Interviewer: An arginine at the end of a helix stands out in this site on the zinc/iron-chelating domain-containing protein.

The target sequence is: MRSCGSCTLCCKVLRVEALDKPAGAWCPSCRKGIGCEIYETRPGECRTFGCLWLADEQFPAEMKPERSKIVIALESGGGRVGVYVDPDTPTAWKRPETYAMLKRMAAVQAGRRGQVIVFIRDRAIAVLPDRDEDLGAANVAGKAIHYRQNMMTGRIEVEVTDSAAAPAA

The starting antibody Fv is: VH: EVQLVESGPGLVQPSQSLSITCTVSGFELSTYAIHWVRQSPGKGLEWLGVIGGKDFSLYNAAFISRLSITKDNSKSQVFFKMNSLQPNDTAVYYCDRDGNDDDDEEYWGQGTLVTVSA VL: DVLMTQSPLSLPVSLGDQASISCRSSQTLRFFFGNTFLEWYLQKPGQSPKLLIYKASSRHYGVPDRFSGSGSGTDFTLKISRVEAEDLGVYYCFQDYGLPYTFGGGTKLEIK

How do they meet?

Designer: That arginine, Arg112, forms a salt bridge and a backbone hydrogen bond with L:Asp96. Nearby, L:Phe31, L:Phe32 and L:Phe33 of CDR-L1 cover a largely hydrophobic patch, while H:Phe56 of CDR-H2 rests against Arg113. H: and L: mark the antibody's heavy and light chains, each numbered sequentially, and target residues have no prefix. Every structure here is a model, and every binding effect is predicted from those models rather than measured.

Interviewer: What does the first trial, H:Phe56→Tyr + L:Tyr97→Asp + L:Leu99→Phe, do?

Designer: Predicted affinity falls sharply. Originally H:Phe56 meets Arg113, L:Tyr97 meets Val108, and L:Leu99 meets Ala110 and Gly111. A charge beside Val108 may be costly, but the variant has no reliable pose to confirm that.

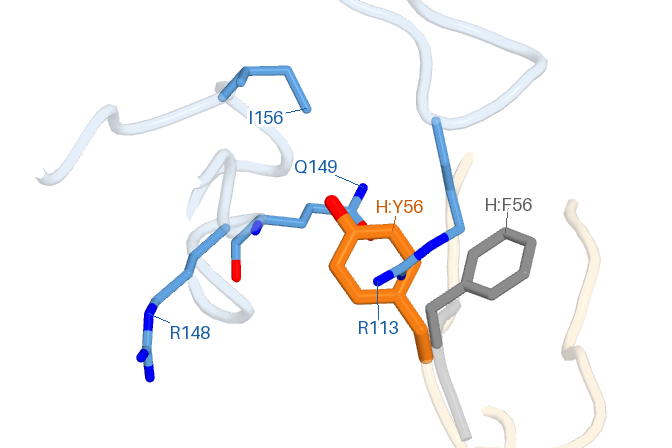
H:Phe56→Tyr is overlaid on the earlier pose near Arg113, Arg148, Gln149 and Ile156, with the old side chain gray, the new one orange and target residues blue. Each close-up shows one of several predicted models, with close polar atoms joined by dashes; only those that persist from model to model count as bonds in the text.

Interviewer: And L:Phe32→Gly + L:Gly98→Phe?

Designer: It ranks far lower than the start, and its placement is uncertain. Glycine removes the ring covering Leu52, Phe59, Leu74 and Met105, while phenylalanine adds bulk where L:Gly98 only grazes Ala107. Either could be responsible.

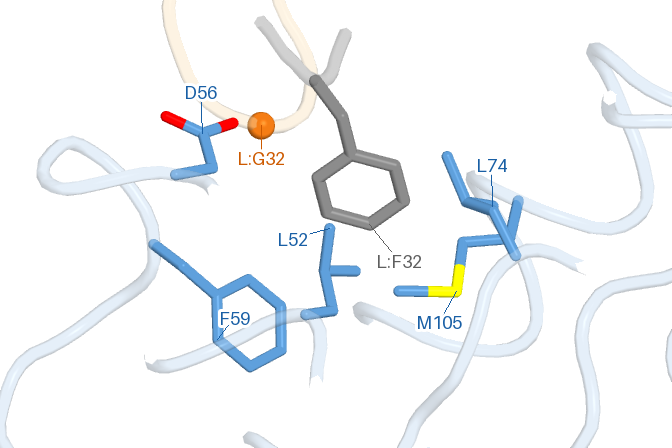
L:Phe32→Gly is overlaid on the earlier pose beside Leu52, Phe59, Leu74 and Met105.

Interviewer: What about L:Arg30→Leu + L:Phe33→Glu?

Designer: Predicted affinity falls steeply, with no dependable pose. L:Arg30 only brushes Gln58, but L:Phe33 lies against Leu52, Ala55, Asp56 and Leu74. Glutamate plausibly suits neither the greasy neighbors nor the acidic one.

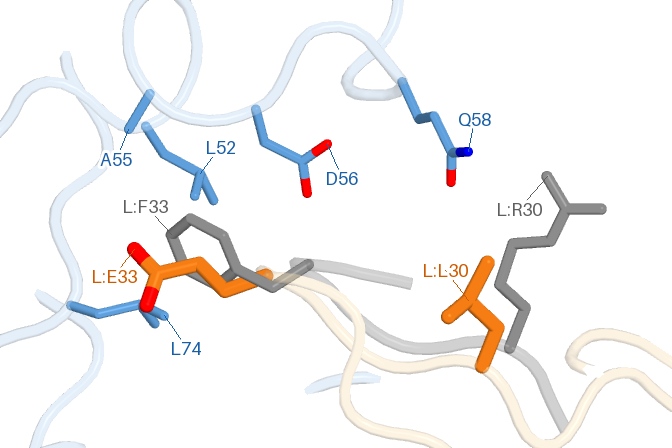
L:Arg30→Leu + L:Phe33→Glu appears with Leu52, Asp56, Gln58 and Leu74.

Interviewer: How does L:Phe32→Trp + L:Gly34→Tyr fare?

Designer: It ranks far lower. Tryptophan keeps Phe59 and Met105 and reaches Met101, but gives up Leu52 and Leu74, and the tyrosine finds no steady partner. Although L:Tyr101 gains packing against Gly111, L:Asp96 loses its backbone hydrogen bond to Arg112. The added bulk may seat the loop poorly.

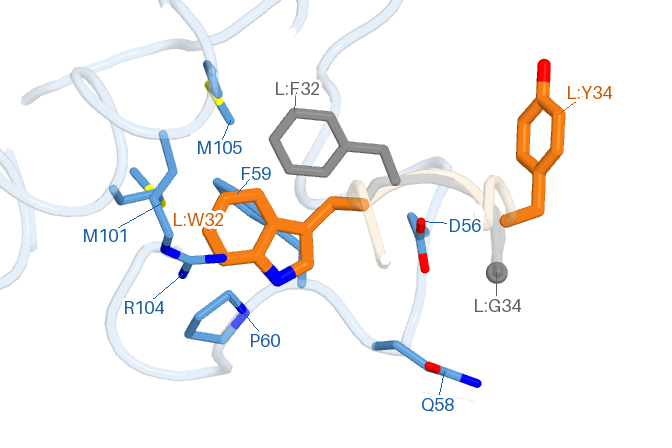
L:Phe32→Trp + L:Gly34→Tyr is shown with Asp56, Phe59, Met101 and Met105.

Interviewer: What comes of H:Phe56→Leu + L:Phe32→Gln?

Designer: A large fall in predicted affinity. One ring leaves Arg113, and the other gives way to a polar amide at the hydrophobic patch. Both could hurt, though the pose is too uncertain to tell.

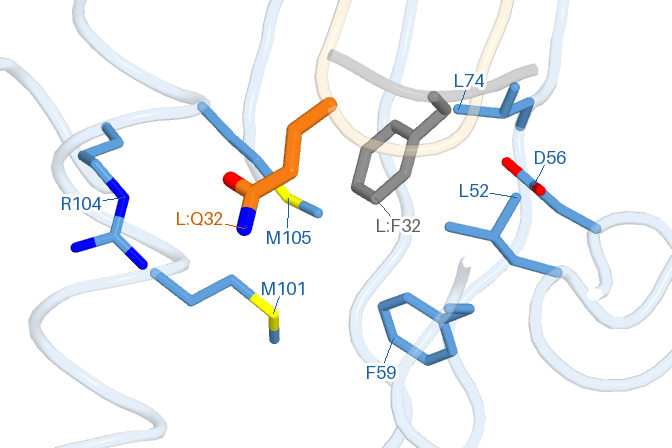
L:Phe32→Gln is drawn among Leu52, Phe59, Leu74 and Met105.

Interviewer: And L:Phe31→Leu + L:Asp96→Tyr?

Designer: This ranks far lower and cannot be placed reliably. Leucine replaces the ring against Met105 and Val108, and tyrosine cannot form the salt bridge with Arg112. That lost charge is a plausible cause, but it is not isolated.

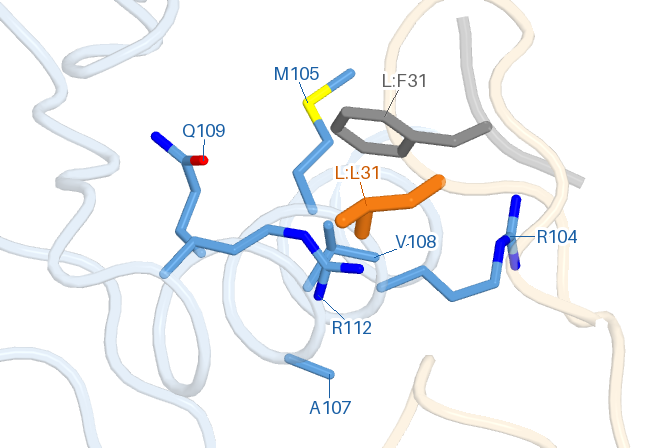
L:Phe31→Leu is overlaid on the earlier pose near Met105, Val108 and Arg112.

Interviewer: What about L:Phe33→Arg + L:Asp96→Tyr?

Designer: Predicted affinity again falls sharply, so the start remains the running best. The acid facing Arg112 is gone, and a charged side chain replaces the ring beside Leu52 and Leu74. Without a trustworthy pose, both remain suspects.

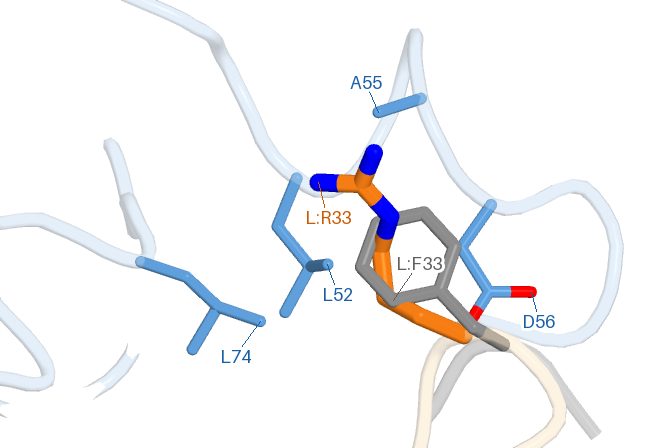
L:Phe33→Arg appears beside Leu52, Ala55, Asp56 and Leu74.

Interviewer: How does H:Lys54→Asp + H:Phe56→Trp fare?

Designer: Predicted affinity rises, making this the running best. The lysine has no steady contact, whereas aspartate forms a salt bridge with Arg113. Tryptophan keeps the packing against that arginine. An acid and a broad aromatic face both suit its flat, positive guanidinium group, so either may contribute.

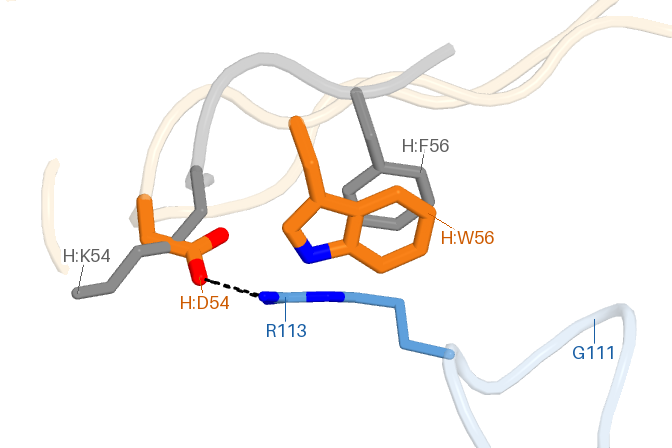
H:Lys54→Asp + H:Phe56→Trp is shown with Gly111 and Arg113.

Interviewer: On that design, what does L:Phe37→Leu + L:Tyr101→Phe do?

Designer: It ranks lower. Leucine still touches Val108 and Arg112, but L:Phe101, lacking the hydroxyl, trades a hydrogen bond to the Gly111 backbone for simple packing. L:Asp96 also loses its backbone bond to Arg112. This suggests that the helix end prefers polar partners.

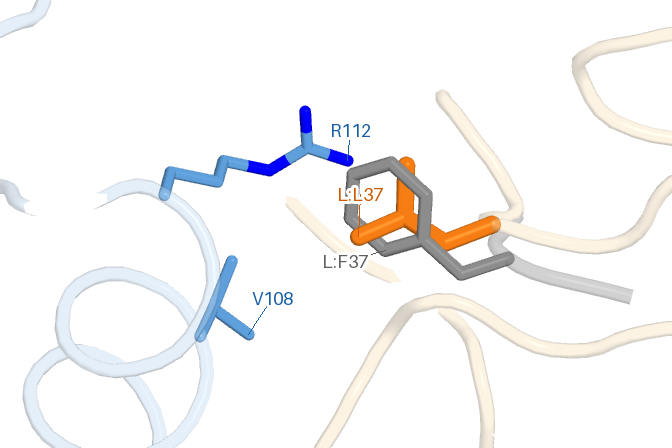
L:Phe37→Leu is drawn with Val108 and Arg112.

Interviewer: And H:Gly52→Asn + H:Ser57→Thr + L:Phe33→Gly?

Designer: It ranks higher, and all three substitutions carry forward. H:Asn52 reaches Arg113, where glycine has no steady contact. H:Thr57 hydrogen-bonds to Gln149 through backbone and side chain, where serine only grazes it. L:Gly33 gives up the ring's packing but keeps the backbone bond to Asp56.

Elsewhere, L:Arg30 gains a salt bridge with Asp56, and H:Trp56 adds Gln149 and Ile156. H:Leu58 leaves Gln149, and H:Tyr59 and H:Ile64 leave Met151. The gains apparently outweigh the losses, though no single substitution can take the credit.

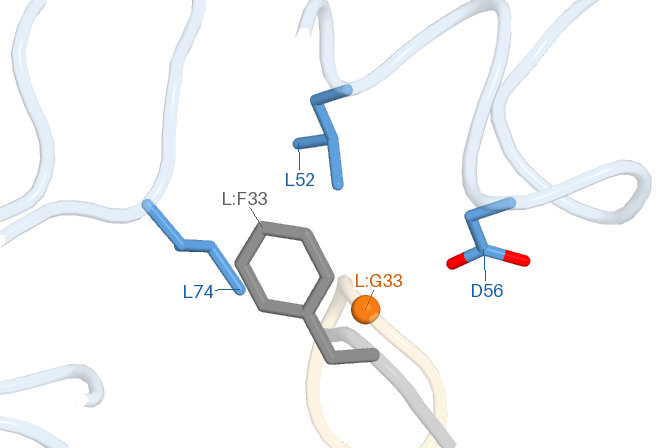
L:Phe33→Gly appears near Leu52, Asp56 and Leu74, with the old binder overlaid on the new pose.

Interviewer: What comes of H:Asn52→Lys + L:Tyr97→Arg?

Designer: Predicted affinity falls steeply. Packing against Arg113 and Val108 dwindles to glancing contact, and the pose shifts. H:Trp56 loses Tyr147, Arg148 and Gln149, although H:Leu58 and H:Tyr59 regain contacts nearby. Lysine may be repelled by Arg112 and Arg113, and arginine is probably a poor partner for Val108.

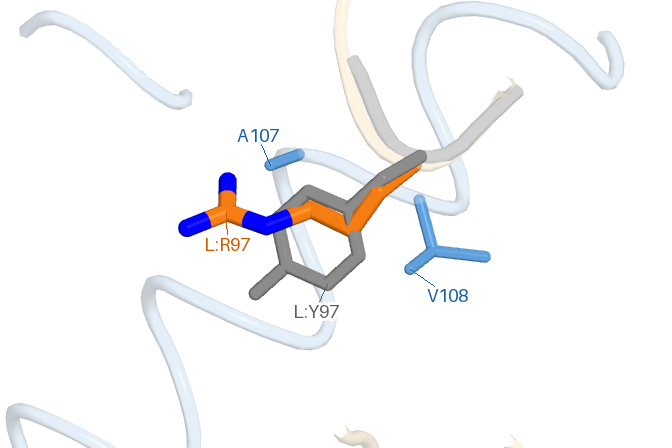
L:Tyr97→Arg appears near Ala107 and Val108, with the old binder overlaid on the new pose.

Interviewer: What about H:Asp54→Lys + H:Trp56→Leu + L:Gly34→Leu?

Designer: It ranks far lower, with no reliable pose. Lysine reverses the charge paired with Arg113, and leucine replaces a ring spanning Arg113, Tyr147, Arg148, Gln149 and Ile156. Both look costly, and added bulk where L:Gly34 brushes Asp56 may matter too.

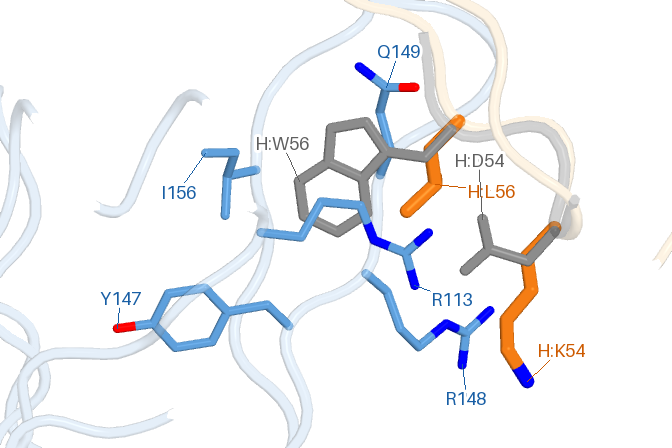
H:Asp54→Lys + H:Trp56→Leu is overlaid on the earlier pose near Arg113, Tyr147, Gln149 and Ile156.

Interviewer: How does H:Thr57→Trp + L:Phe32→Met fare?

Designer: Predicted affinity holds about level, so the running best stays. Methionine matches phenylalanine's current contacts with Leu52, Phe59, Met101 and Met105. H:Trp57 keeps the backbone bond to Gln149 and exchanges the side-chain bond for one to the Met151 backbone. It also lies against Gln149, Thr153 and Gly154, while L:Phe31 gains Gln109. The contacts don't explain why these additions bring no benefit.

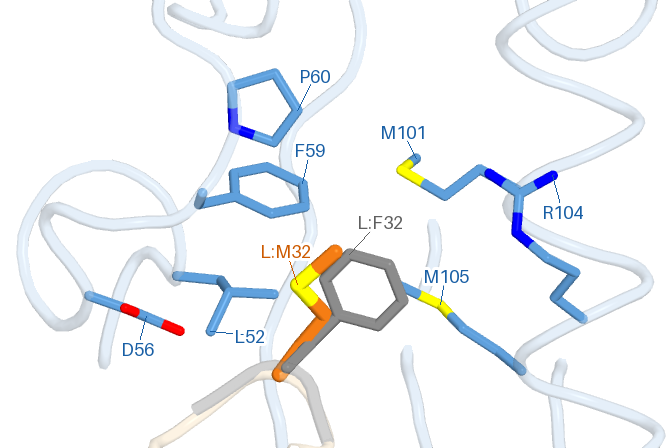
L:Phe32→Met is drawn among Leu52, Phe59, Met101 and Met105.

Interviewer: And L:Phe32→Thr + L:Gly33→Tyr + L:Tyr97→Val?

Designer: This ranks far lower. Valine still meets Val108, but threonine only skims the hydrophobic patch, and L:Tyr33 lacks glycine's backbone bond to Asp56. The pose shifts, separating L:Arg30 from Asp56 and Gln58, and H:Trp56 from Tyr147. A loosened CDR-L1 seems the likeliest explanation.

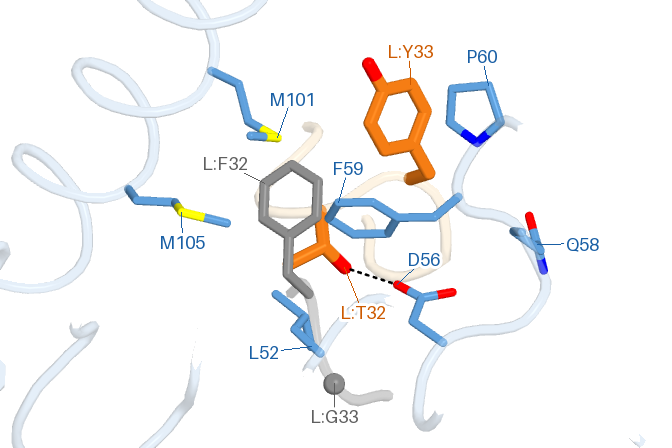
L:Phe32→Thr + L:Gly33→Tyr is shown with Leu52, Asp56, Gln58, Phe59 and Met105.

Interviewer: What does L:Phe32→Pro + L:Gly98→Leu do?

Designer: Predicted affinity rises, and this becomes the running best. Proline keeps Phe59 and Met105 but lets go of Leu52 and Met101. Leucine settles against Ala107 and Val108, where glycine has no steady contact, while H:Thr57 loses its side-chain bond to Gln149. New hydrophobic packing may help, as may a stiffer loop, but the trial cannot separate them.

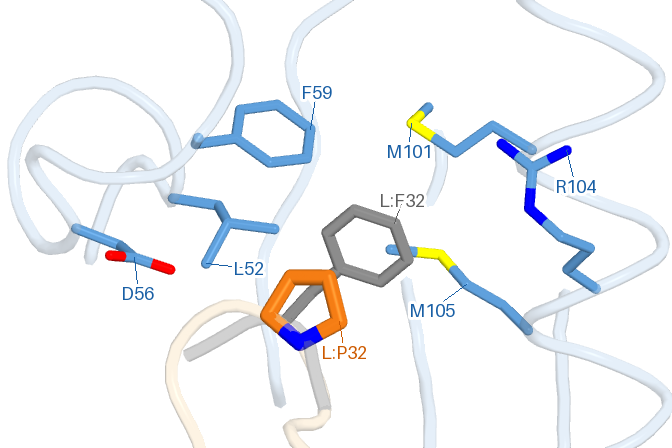
L:Phe32→Pro appears with Leu52, Phe59, Met101 and Met105.

Interviewer: Which design is best overall?

Designer: That one, which ranks far higher than the start and has a confidently predicted interface. It carries H:Gly52→Asn + H:Lys54→Asp + H:Phe56→Trp + H:Ser57→Thr + L:Phe32→Pro + L:Phe33→Gly + L:Gly98→Leu.

Its sequence is: VH: EVQLVESGPGLVQPSQSLSITCTVSGFELSTYAIHWVRQSPGKGLEWLGVINGDDWTLYNAAFISRLSITKDNSKSQVFFKMNSLQPNDTAVYYCDRDGNDDDDEEYWGQGTLVTVSA VL: DVLMTQSPLSLPVSLGDQASISCRSSQTLRFPGGNTFLEWYLQKPGQSPKLLIYKASSRHYGVPDRFSGSGSGTDFTLKISRVEAEDLGVYYCFQDYLLPYTFGGGTKLEIK

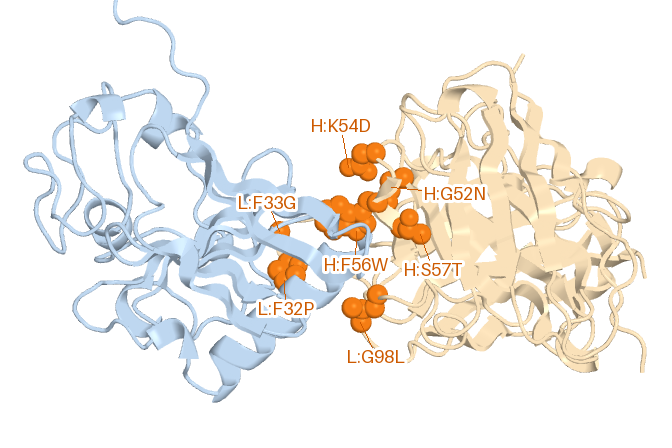
The whole complex shows the target in pale blue and the binder in pale orange, with side chains that differ from the start as orange spheres.

Interviewer: So what does this target want from a binder?

Designer: The predictions favor an acid for each central arginine: L:Asp96 for Arg112 and H:Asp54 for Arg113. Around them, they favor H:Asn52 against Arg113, the broad ring of H:Trp56 reaching the neighboring strands, and hydrogen bonds from H:Thr57 to Gln149 and L:Tyr101 to Gly111.

Along the helix, they favor nonpolar cover for Met105, Ala107 and Val108 from L:Phe31, L:Tyr97 and L:Leu98. Facing Phe59, L:32 accommodates phenylalanine, methionine or proline, while L:Gly33 and L:Arg30 engage Asp56.

They disfavor designs with lysine near Arg113, a charge at L:33 or L:97, leucine or tyrosine at H:56, or glycine, a polar residue or tryptophan at L:32. Because every trial combines substitutions, each of these preferences remains an inference.